# Tuning a nanobody against a bacteriocin transport accessory protein

Target, a bacteriocin transport accessory protein from Carnobacteriaceae (possibly a single domain of it): MSVSPQEFLQLAESFNEVTPEKAEELLEAGQGSIVFVGRETCPFCCQFIPRLHQVAQDQDLTINFLHSQHPDYLEAISDFREKYEVPTVPALLYSDDSTDGVKSVSDSSMSEADIKSFINL

Starting nanobody, 122 residues: QVQLVESGGGLVQAGGSLRLSCAASGSTFRITDTGWYRQAPGKQRELVAVINSRGRTFYADSVEGRSTISSDNAKNTVYLQLSSLKPEDTAVYYCNAEIWLLGGPPLLLPYWGQGTQVTVSS

Predicted starting complex, target first:
Amino acid sequence: MSVSPQEFLQLAESFNEVTPEKAEELLEAGQGSIVFVGRETCPFCCQFIPRLHQVAQDQDLTINFLHSQHPDYLEAISDFREKYEVPTVPALLYSDDSTDGVKSVSDSSMSEADIKSFINL
Amino acid sequence: QVQLVESGGGLVQAGGSLRLSCAASGSTFRITDTGWYRQAPGKQRELVAVINSRGRTFYADSVEGRSTISSDNAKNTVYLQLSSLKPEDTAVYYCNAEIWLLGGPPLLLPYWGQGTQVTVSS
Repeated sequence: MSVSPQEFLQLAESFNEVTPEKAEELLEAGQGSIVFVGRETCPFCCQFIPRLHQVAQDQDLTINFLHSQHPDYLEAISDFREKYEVPTVPALLYSDDSTDGVKSVSDSSMSEADIKSFINL
Repeated sequence: QVQLVESGGGLVQAGGSLRLSCAASGSTFRITDTGWYRQAPGKQRELVAVINSRGRTFYADSVEGRSTISSDNAKNTVYLQLSSLKPEDTAVYYCNAEIWLLGGPPLLLPYWGQGTQVTVSS
């Protein structure tokens, strides 16, 4: 089920918006941080965010949201996406003690169960 | 440095078909996704269709079943085939793409074309 761009932005308000620098800091700390990369103008992101939001609500999770085209950070977003191999949006990135670094996936078709499995739930 | 140029618009009678093209040209680049949007007078710009670099497609409900988006990567061109056209399809159609610029440090930027007019007469 897809949402409108306006609905995307409303759902994303429940997330913790971060800069690329902060996103990298959280991921490199390896403490179970979840980063979602996306934008409201991408229909695959609009398909994905309701499932991500549902998982976050059900599991009481903090989602760190990196807007993929934030005008103040275009170069830093490009560096982030290249470093973590994020070829398309939406994307999830996650790291904890068990992941041996930062893992990422770019797959808008992930079910809620797939999302939970990716973040070790 | 990179340009998107739409073409293929024009005047067509209801029930007809058009194929719109969005061609990217410029220095070294790689396209990640391409979308088609449209804007009728007095209306907000709305999504029509998107194709991403993995070949996945998305269609707005208003054109589902009447449109096909496809890519020709050798020509850096994305096509939107519209069929069974209706007067309400009258709009300026824009392409938008997210493009990696590869001539220096890699940089990912959004680009918009200038639009192509589609007019569907009854």

Residues are numbered sequentially along each chain, not by an antibody scheme. All structures and outcomes here are computed, and none has been checked by experiment.

The site includes two helical patches on the target. One presents P43, F44 and Q47 to the nanobody's CDR2 loop. The other runs from L74 to E82 and lies against CDR3. Target loops supply R39, Q69, V86 to T88 and S106 to S109. At the start, nanobody D33 forms a salt bridge with target R39, and nanobody E98 pairs with target R39 and R81.

Every change is made in the nanobody. Each mutant is built on the best design so far, called the baseline, and compared with it.

## CDR2 and CDR3 against the helical patches

The mutant with R56→N + P110→E should bind the target less avidly than the baseline. In CDR2, N56 still rests on target F44 but lacks the arginine's hydrogen bond to target S108. In CDR3, E110 lies against target Q69 as the proline does, while nanobody L109 loses touch with target L74. Either change could be responsible, and neither is kept.

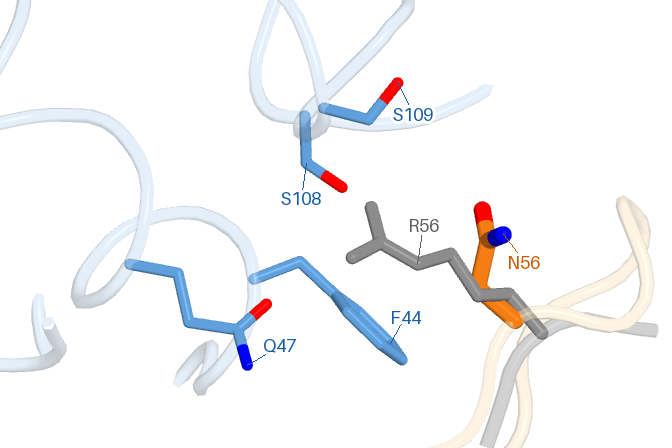
R56→N beside target F44, Q47, S108 and S109, with the old side chain in gray, the new one in orange and target residues in blue. The close-ups each come from a single predicted structure, whose polar contacts are dashed; the discussion ignores those that don't recur across predictions.

T57→S + L109→R likely makes the nanobody a looser binder. CDR2 position 57 only grazes target F44 with either side chain. In CDR3, L109 packs against target L74, whereas R109 hardly reaches it, and nanobody V50 also loses its contact with target F44. A charged side chain is plausibly a poor partner for a leucine, though the paired change prevents a firm conclusion.

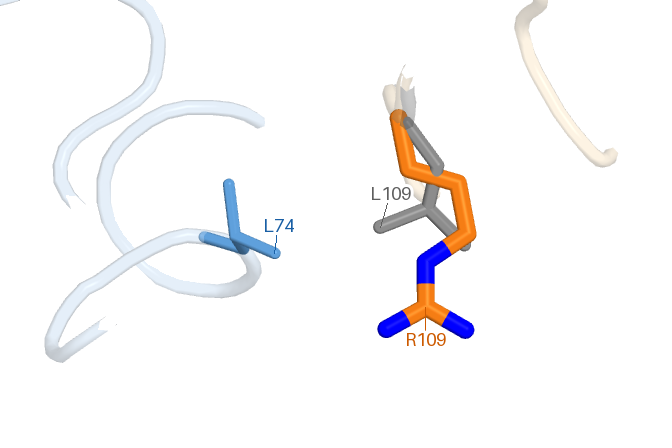
L109→R beside target L74.

For F58→I + L107→G, predicted binding is weaker than the baseline's. I58 in CDR2 still covers target P43, F44 and Q47. G107 in CDR3 gives up the leucine's packing on target E75 and makes a backbone hydrogen bond to target S78. Nanobody D33 trades its salt bridge with target R39 for contacts with T88, and nanobody W100 and P106 lose packing on the helix. Glycine's flexibility may contribute to this rearrangement.

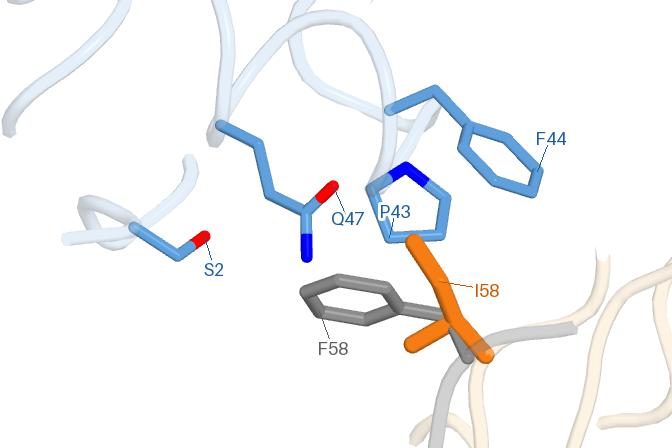
F58→I beside target P43, F44 and Q47.

Here is the takeaway for L107→F: modelled binding deteriorates. The ring keeps the leucine's contact with target E75 and extends to target L74, but nanobody L109 loses its own hold on L74. The larger side chain seems to displace a neighbor, so a new contact need not be a net gain.

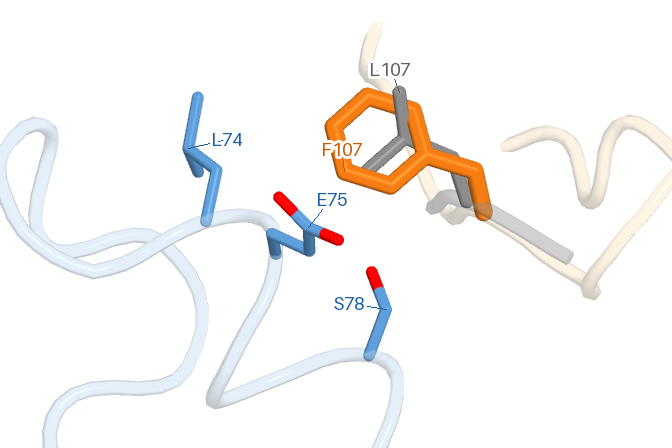
L107→F beside target L74, E75 and S78.

With L108→Y, the nanobody is expected to bind less avidly than the baseline. This CDR3 position keeps its backbone hydrogen bond to target S78 and its packing on R81, and the ring adds packing on S78. Nanobody L107 also meets target S78, while nanobody W100 loses it. One reading is that tyrosine is too bulky for this part of the helix.

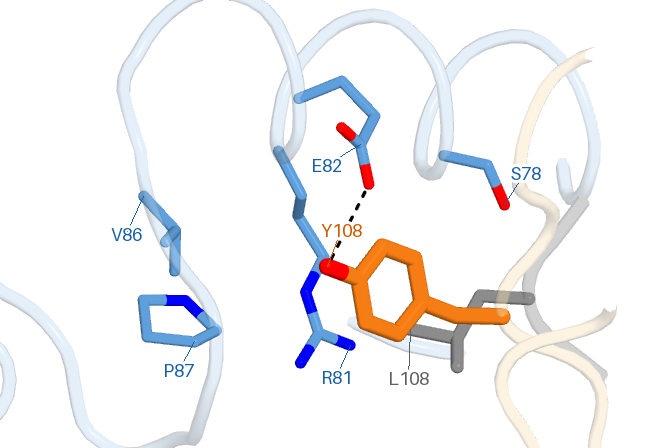
L108→Y beside target S78, R81, E82, V86 and P87.

F58→L + L107→I likely loosens binding. L58 touches target P43, F44 and Q47 just as the phenylalanine does, and I107 stays on target E75. The contacts do not explain the decline, and the starting design remains the baseline.

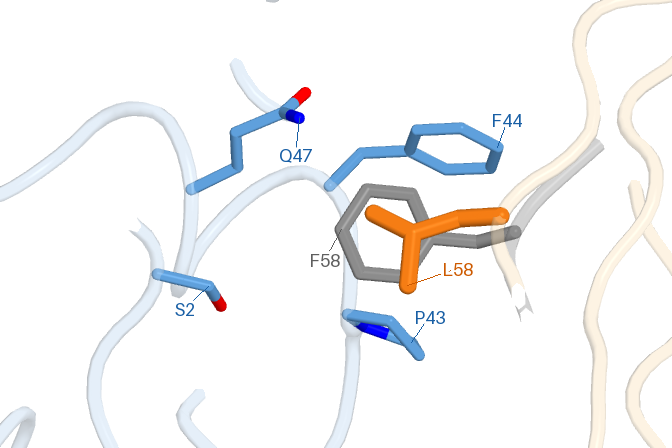
F58→L beside target P43, F44 and Q47.

## CDR3, CDR1 and the neighboring target loops

For L108→V + P110→I, predicted binding is stronger than the baseline's. V108 keeps the backbone hydrogen bond to target S78, adds another to target Q69, and packs on S78 in place of R81. I110 retains the contact with target Q69 and also reaches R39. These gains come despite nanobody E98, W100 and L109 losing contacts with target Q69, S78 and L74, respectively.

A smaller side chain at 108 and a backbone freed from proline at 110 may let the loop settle better, but the credit cannot be divided. Both changes enter the baseline.

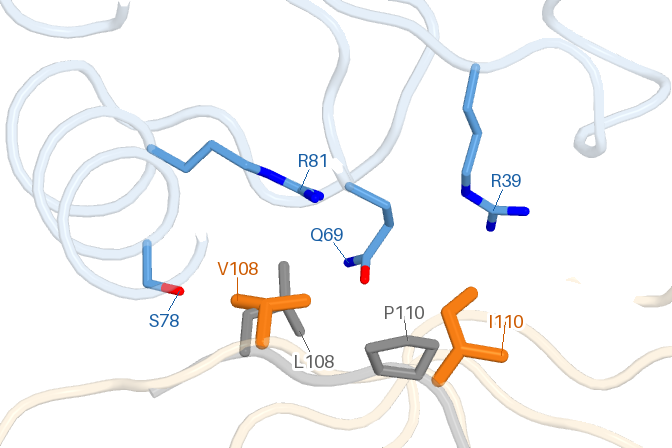
L108→V + P110→I beside target R39, Q69, S78 and R81.

The takeaway for P105→R is that computed binding holds steady. The CDR3 proline has no consistent target contact, while the arginine forms salt bridges with target E75 and D79. Exposed ion pairs often gain little over interacting with water, which may be the case here. The baseline keeps its proline.

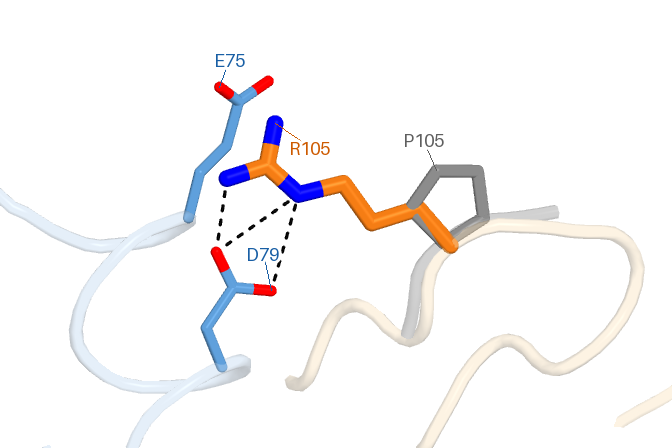
P105→R beside target E75 and D79.

The T32→S mutant should bind more avidly than the baseline. This CDR1 position only brushes target P87 and T88, before and after it loses a methyl group, so its contacts offer no explanation. Because the change is made alone, the predicted gain does belong to it, and S32 is carried forward.

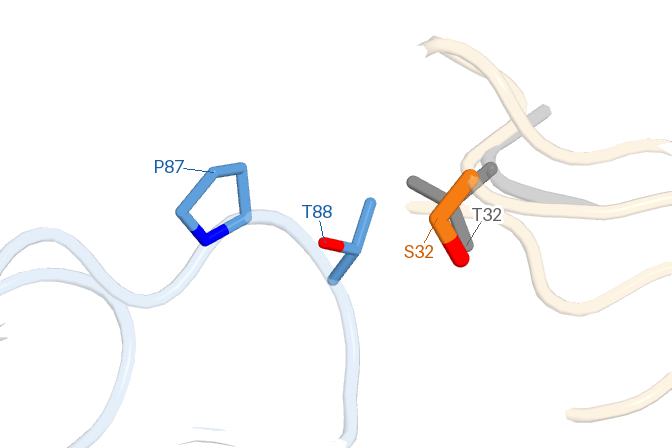
T32→S beside target P87 and T88.

## The hydrophobic patch and the polar contacts

F58→Q + E98→W likely makes the nanobody a far looser binder, and no reliable bound arrangement emerges. In the baseline, F58 packs on target P43 and F44, while E98 in CDR3 forms salt bridges with target R39 and R81 and a hydrogen bond to Q69. The mutant puts a polar amide at the hydrophobic patch and a bulky neutral ring where an acid meets arginines. Either could be costly, and their effects cannot be separated.

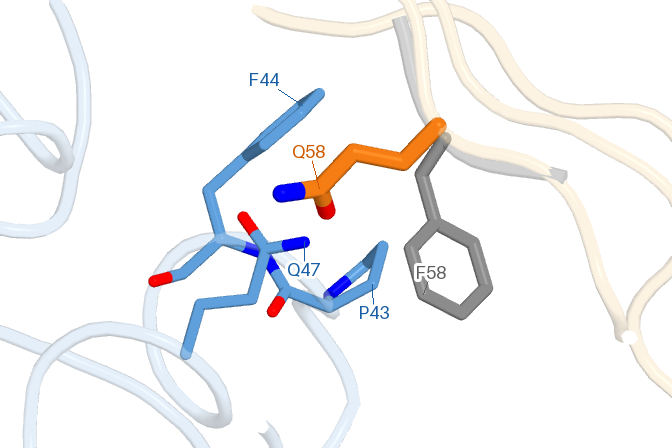
F58→Q laid onto the baseline's pose, beside target P43, F44 and Q47.

For L107→H + V108→N, predicted binding is far weaker than the baseline's. H107 only skims target E75 and S78, where leucine packs on E75. N108 keeps the backbone hydrogen bonds to target Q69 and S78 but replaces the valine's packing on S78 with a hydrogen bond. Nanobody W100 shifts toward target S78 and away from E82 and P87, and nanobody S32 picks up a bond to the P87 backbone. The new polar contacts apparently do not repay the lost packing.

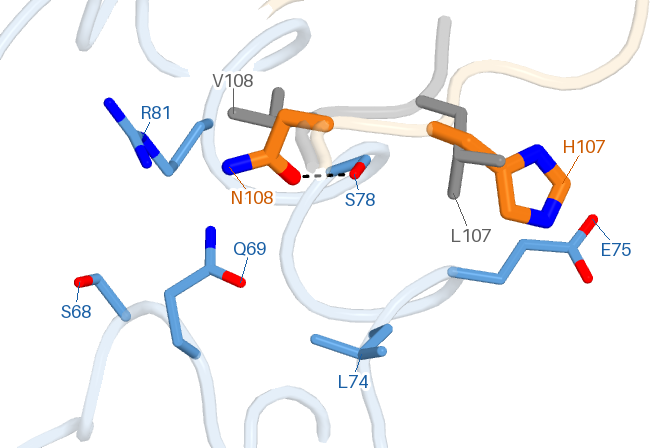
L107→H + V108→N beside target Q69, L74, E75, S78 and R81.

Here is the takeaway for N52→D + F58→W: modelled binding stays about level. D52 in CDR2 packs on target F44 as the asparagine does, and W58 covers the same target P43 and F44 as the phenylalanine. The patch seems to accept a larger ring, at least in this pairing, but neither change is adopted.

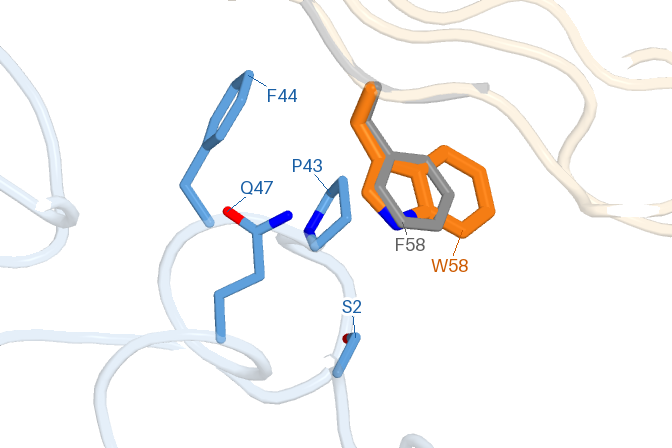
F58→W beside target P43, F44 and Q47.

With R54→Y + I110→Y, the nanobody should bind less avidly than the baseline. CDR2 position 54 exchanges a hydrogen bond to the backbone of target S106 for packing on target T88. Y110 stays on target Q69 but misses R39. Nanobody V108 also loses its backbone bond to target Q69, and nanobody W100 leaves target P87. The lost hydrogen bonds may matter, though neither tyrosine is tested alone.

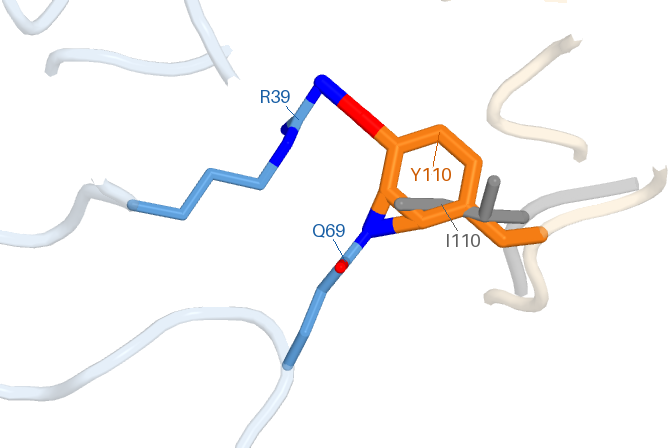
I110→Y beside target R39 and Q69.

## The edges of the interface and the loops that reach them

P105→R, now on the baseline containing S32, likely leaves binding neither tighter nor looser. Arginine again bridges to target E75 and D79 from a position where proline makes no lasting contact. The repeat supports the idea that these acids offer little net reward, and P105 stays.

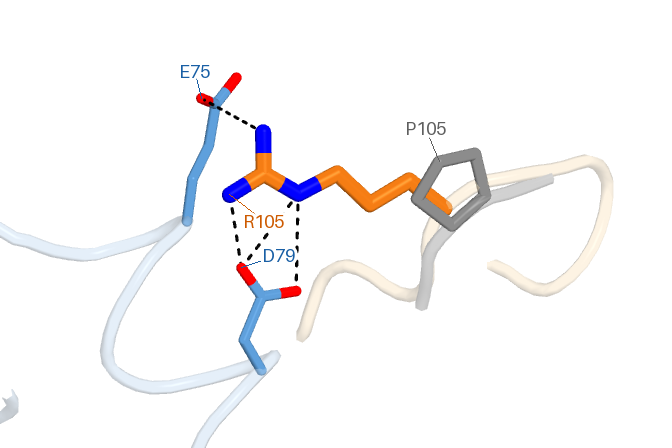
P105→R beside target E75 and D79.

For S53→G + V108→T, predicted binding is weaker than the baseline's. G53 in CDR2 loses the serine's faint contact with target T88. Threonine is close to valine in shape, but its hydroxyl bonds to target Q69 and S78, while the packing on S78 and the backbone bond to Q69 disappear. As in the N108 mutant, nanobody W100 moves toward target S78 and off E82 and P87. This suggests that position 108 is better left nonpolar, although both polar versions come with another change.

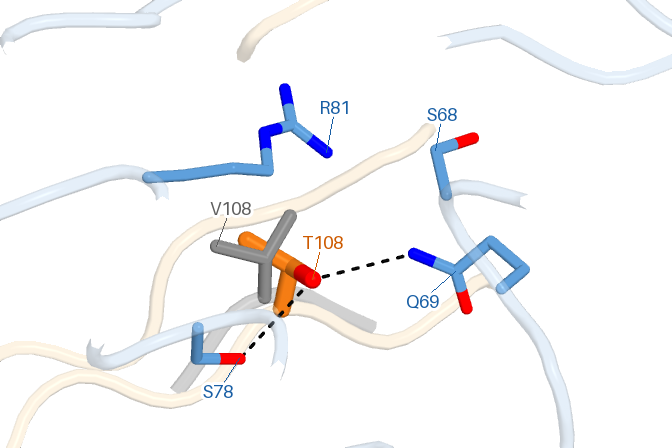
V108→T beside target S68, Q69, S78 and R81.

The takeaway for R56→G + T57→I is that computed binding is roughly unchanged. G56 loses the hydrogen bond to target S108 and most of the contact with target F44, which I57, like the threonine, only grazes. Nanobody R54 gains packing on target S106. The arginine at 56 therefore looks dispensable in this setting, but the baseline stays as it is.

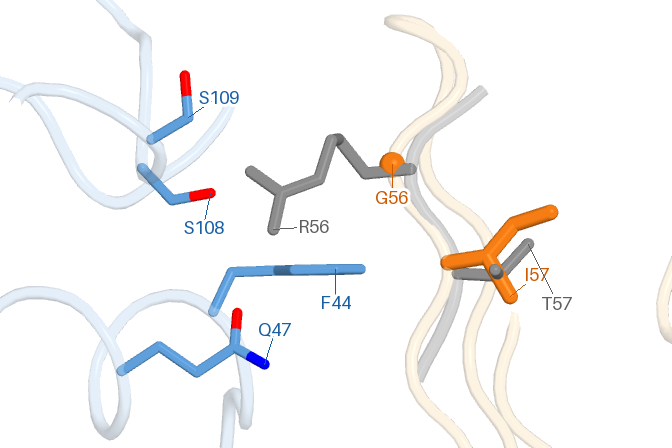
R56→G + T57→I beside target F44, Q47, S108 and S109.

The mutant with D33→E + P106→V should bind more avidly than the baseline. E33 in CDR1 keeps the salt bridge with target R39 on a longer side chain, and V106 in CDR3 packs on target E82 as the proline does. Nanobody W100 gains target V86 while losing E82 and a hydrogen bond to the P87 backbone. Nanobody R54 gains packing on target S106, and nanobody I110 leaves target R39.

Since the changed residues keep their partners, the benefit may come from a subtle repositioning. Neither can claim it alone, and both join the baseline.

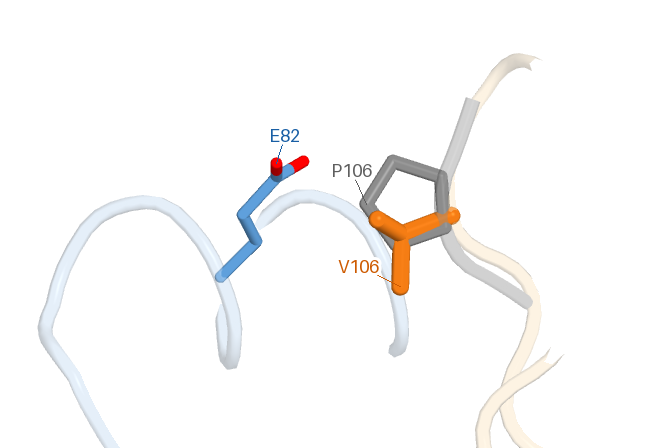
P106→V beside target E82.

R56→S + F58→M likely leaves binding about as tight as the baseline's. S56 stays on target F44 without the hydrogen bond to S108. M58 covers target P43 and F44 and also reaches Q47, and nanobody L107 picks up target L74. A flexible nonpolar side chain can apparently stand in for the ring here. Neither change is kept.

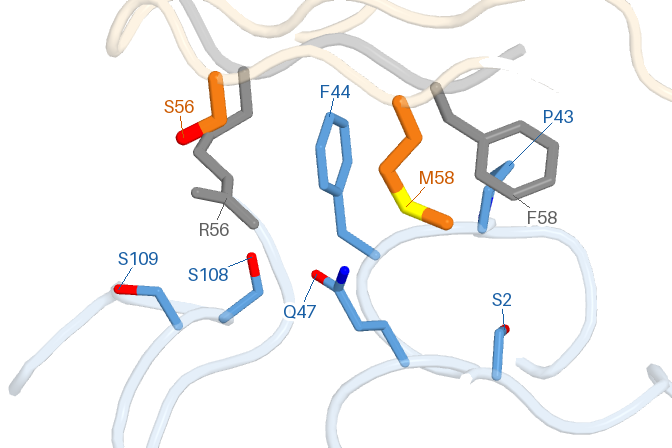
R56→S + F58→M beside target P43, F44, Q47, S108 and S109.

## The interface as a whole

The best design carries T32→S + D33→E + P106→V + L108→V + P110→I. It is predicted to bind far better than the starting nanobody, with a confidently modelled interface.

Final sequence: QVQLVESGGGLVQAGGSLRLSCAASGSTFRISETGWYRQAPGKQRELVAVINSRGRTFYADSVEGRSTISSDNAKNTVYLQLSSLKPEDTAVYYCNAEIWLLGGPVLVLIYWGQGTQVTVSS

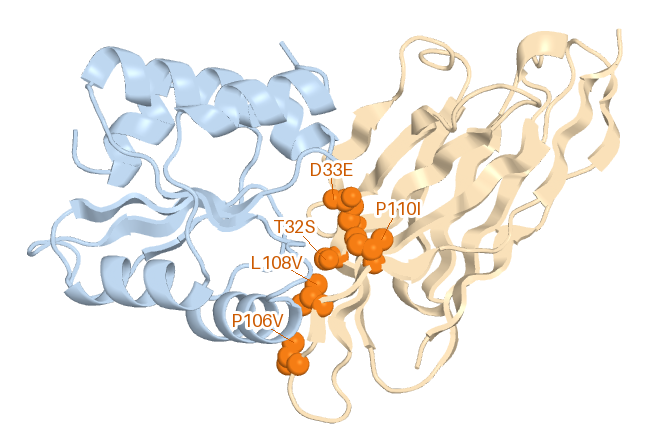
The final complex, with the target in pale blue, the nanobody in pale orange and side chains that differ from the start as orange spheres.

The predictions favor acids at nanobody positions 33 and 98, with E33 facing target R39 and E98 facing R39 and R81. They also favor nonpolar cover for target P43 and F44, supplied by nanobody L47, V50 and F58. Tryptophan and methionine appear acceptable at 58, while isoleucine, leucine and glutamine occur only in paired mutants with weaker predicted binding. Nanobody R54 bonds to the backbone of target S106, whereas the bond from nanobody R56 to target S108 seems optional.

In CDR3, the predictions favor modestly sized nonpolar side chains around W100, which rests on target R81, V86 and P87. Nanobody V106 meets target E82, L107 meets E75, V108 meets S78 through both backbone and side chain, and I110 meets Q69. No mutant that replaces L107 matches its baseline. In CDR1, serine is preferred to threonine at 32.

The computed results argue against aromatic bulk at 107 or 108 and, less directly, against polar side chains at 107 to 110 or the loss of the acid at 98. Extra salt bridges from position 105 bring no predicted gain. What the predictions favor for this target is compact nonpolar packing, with the acid–arginine pairs kept in place.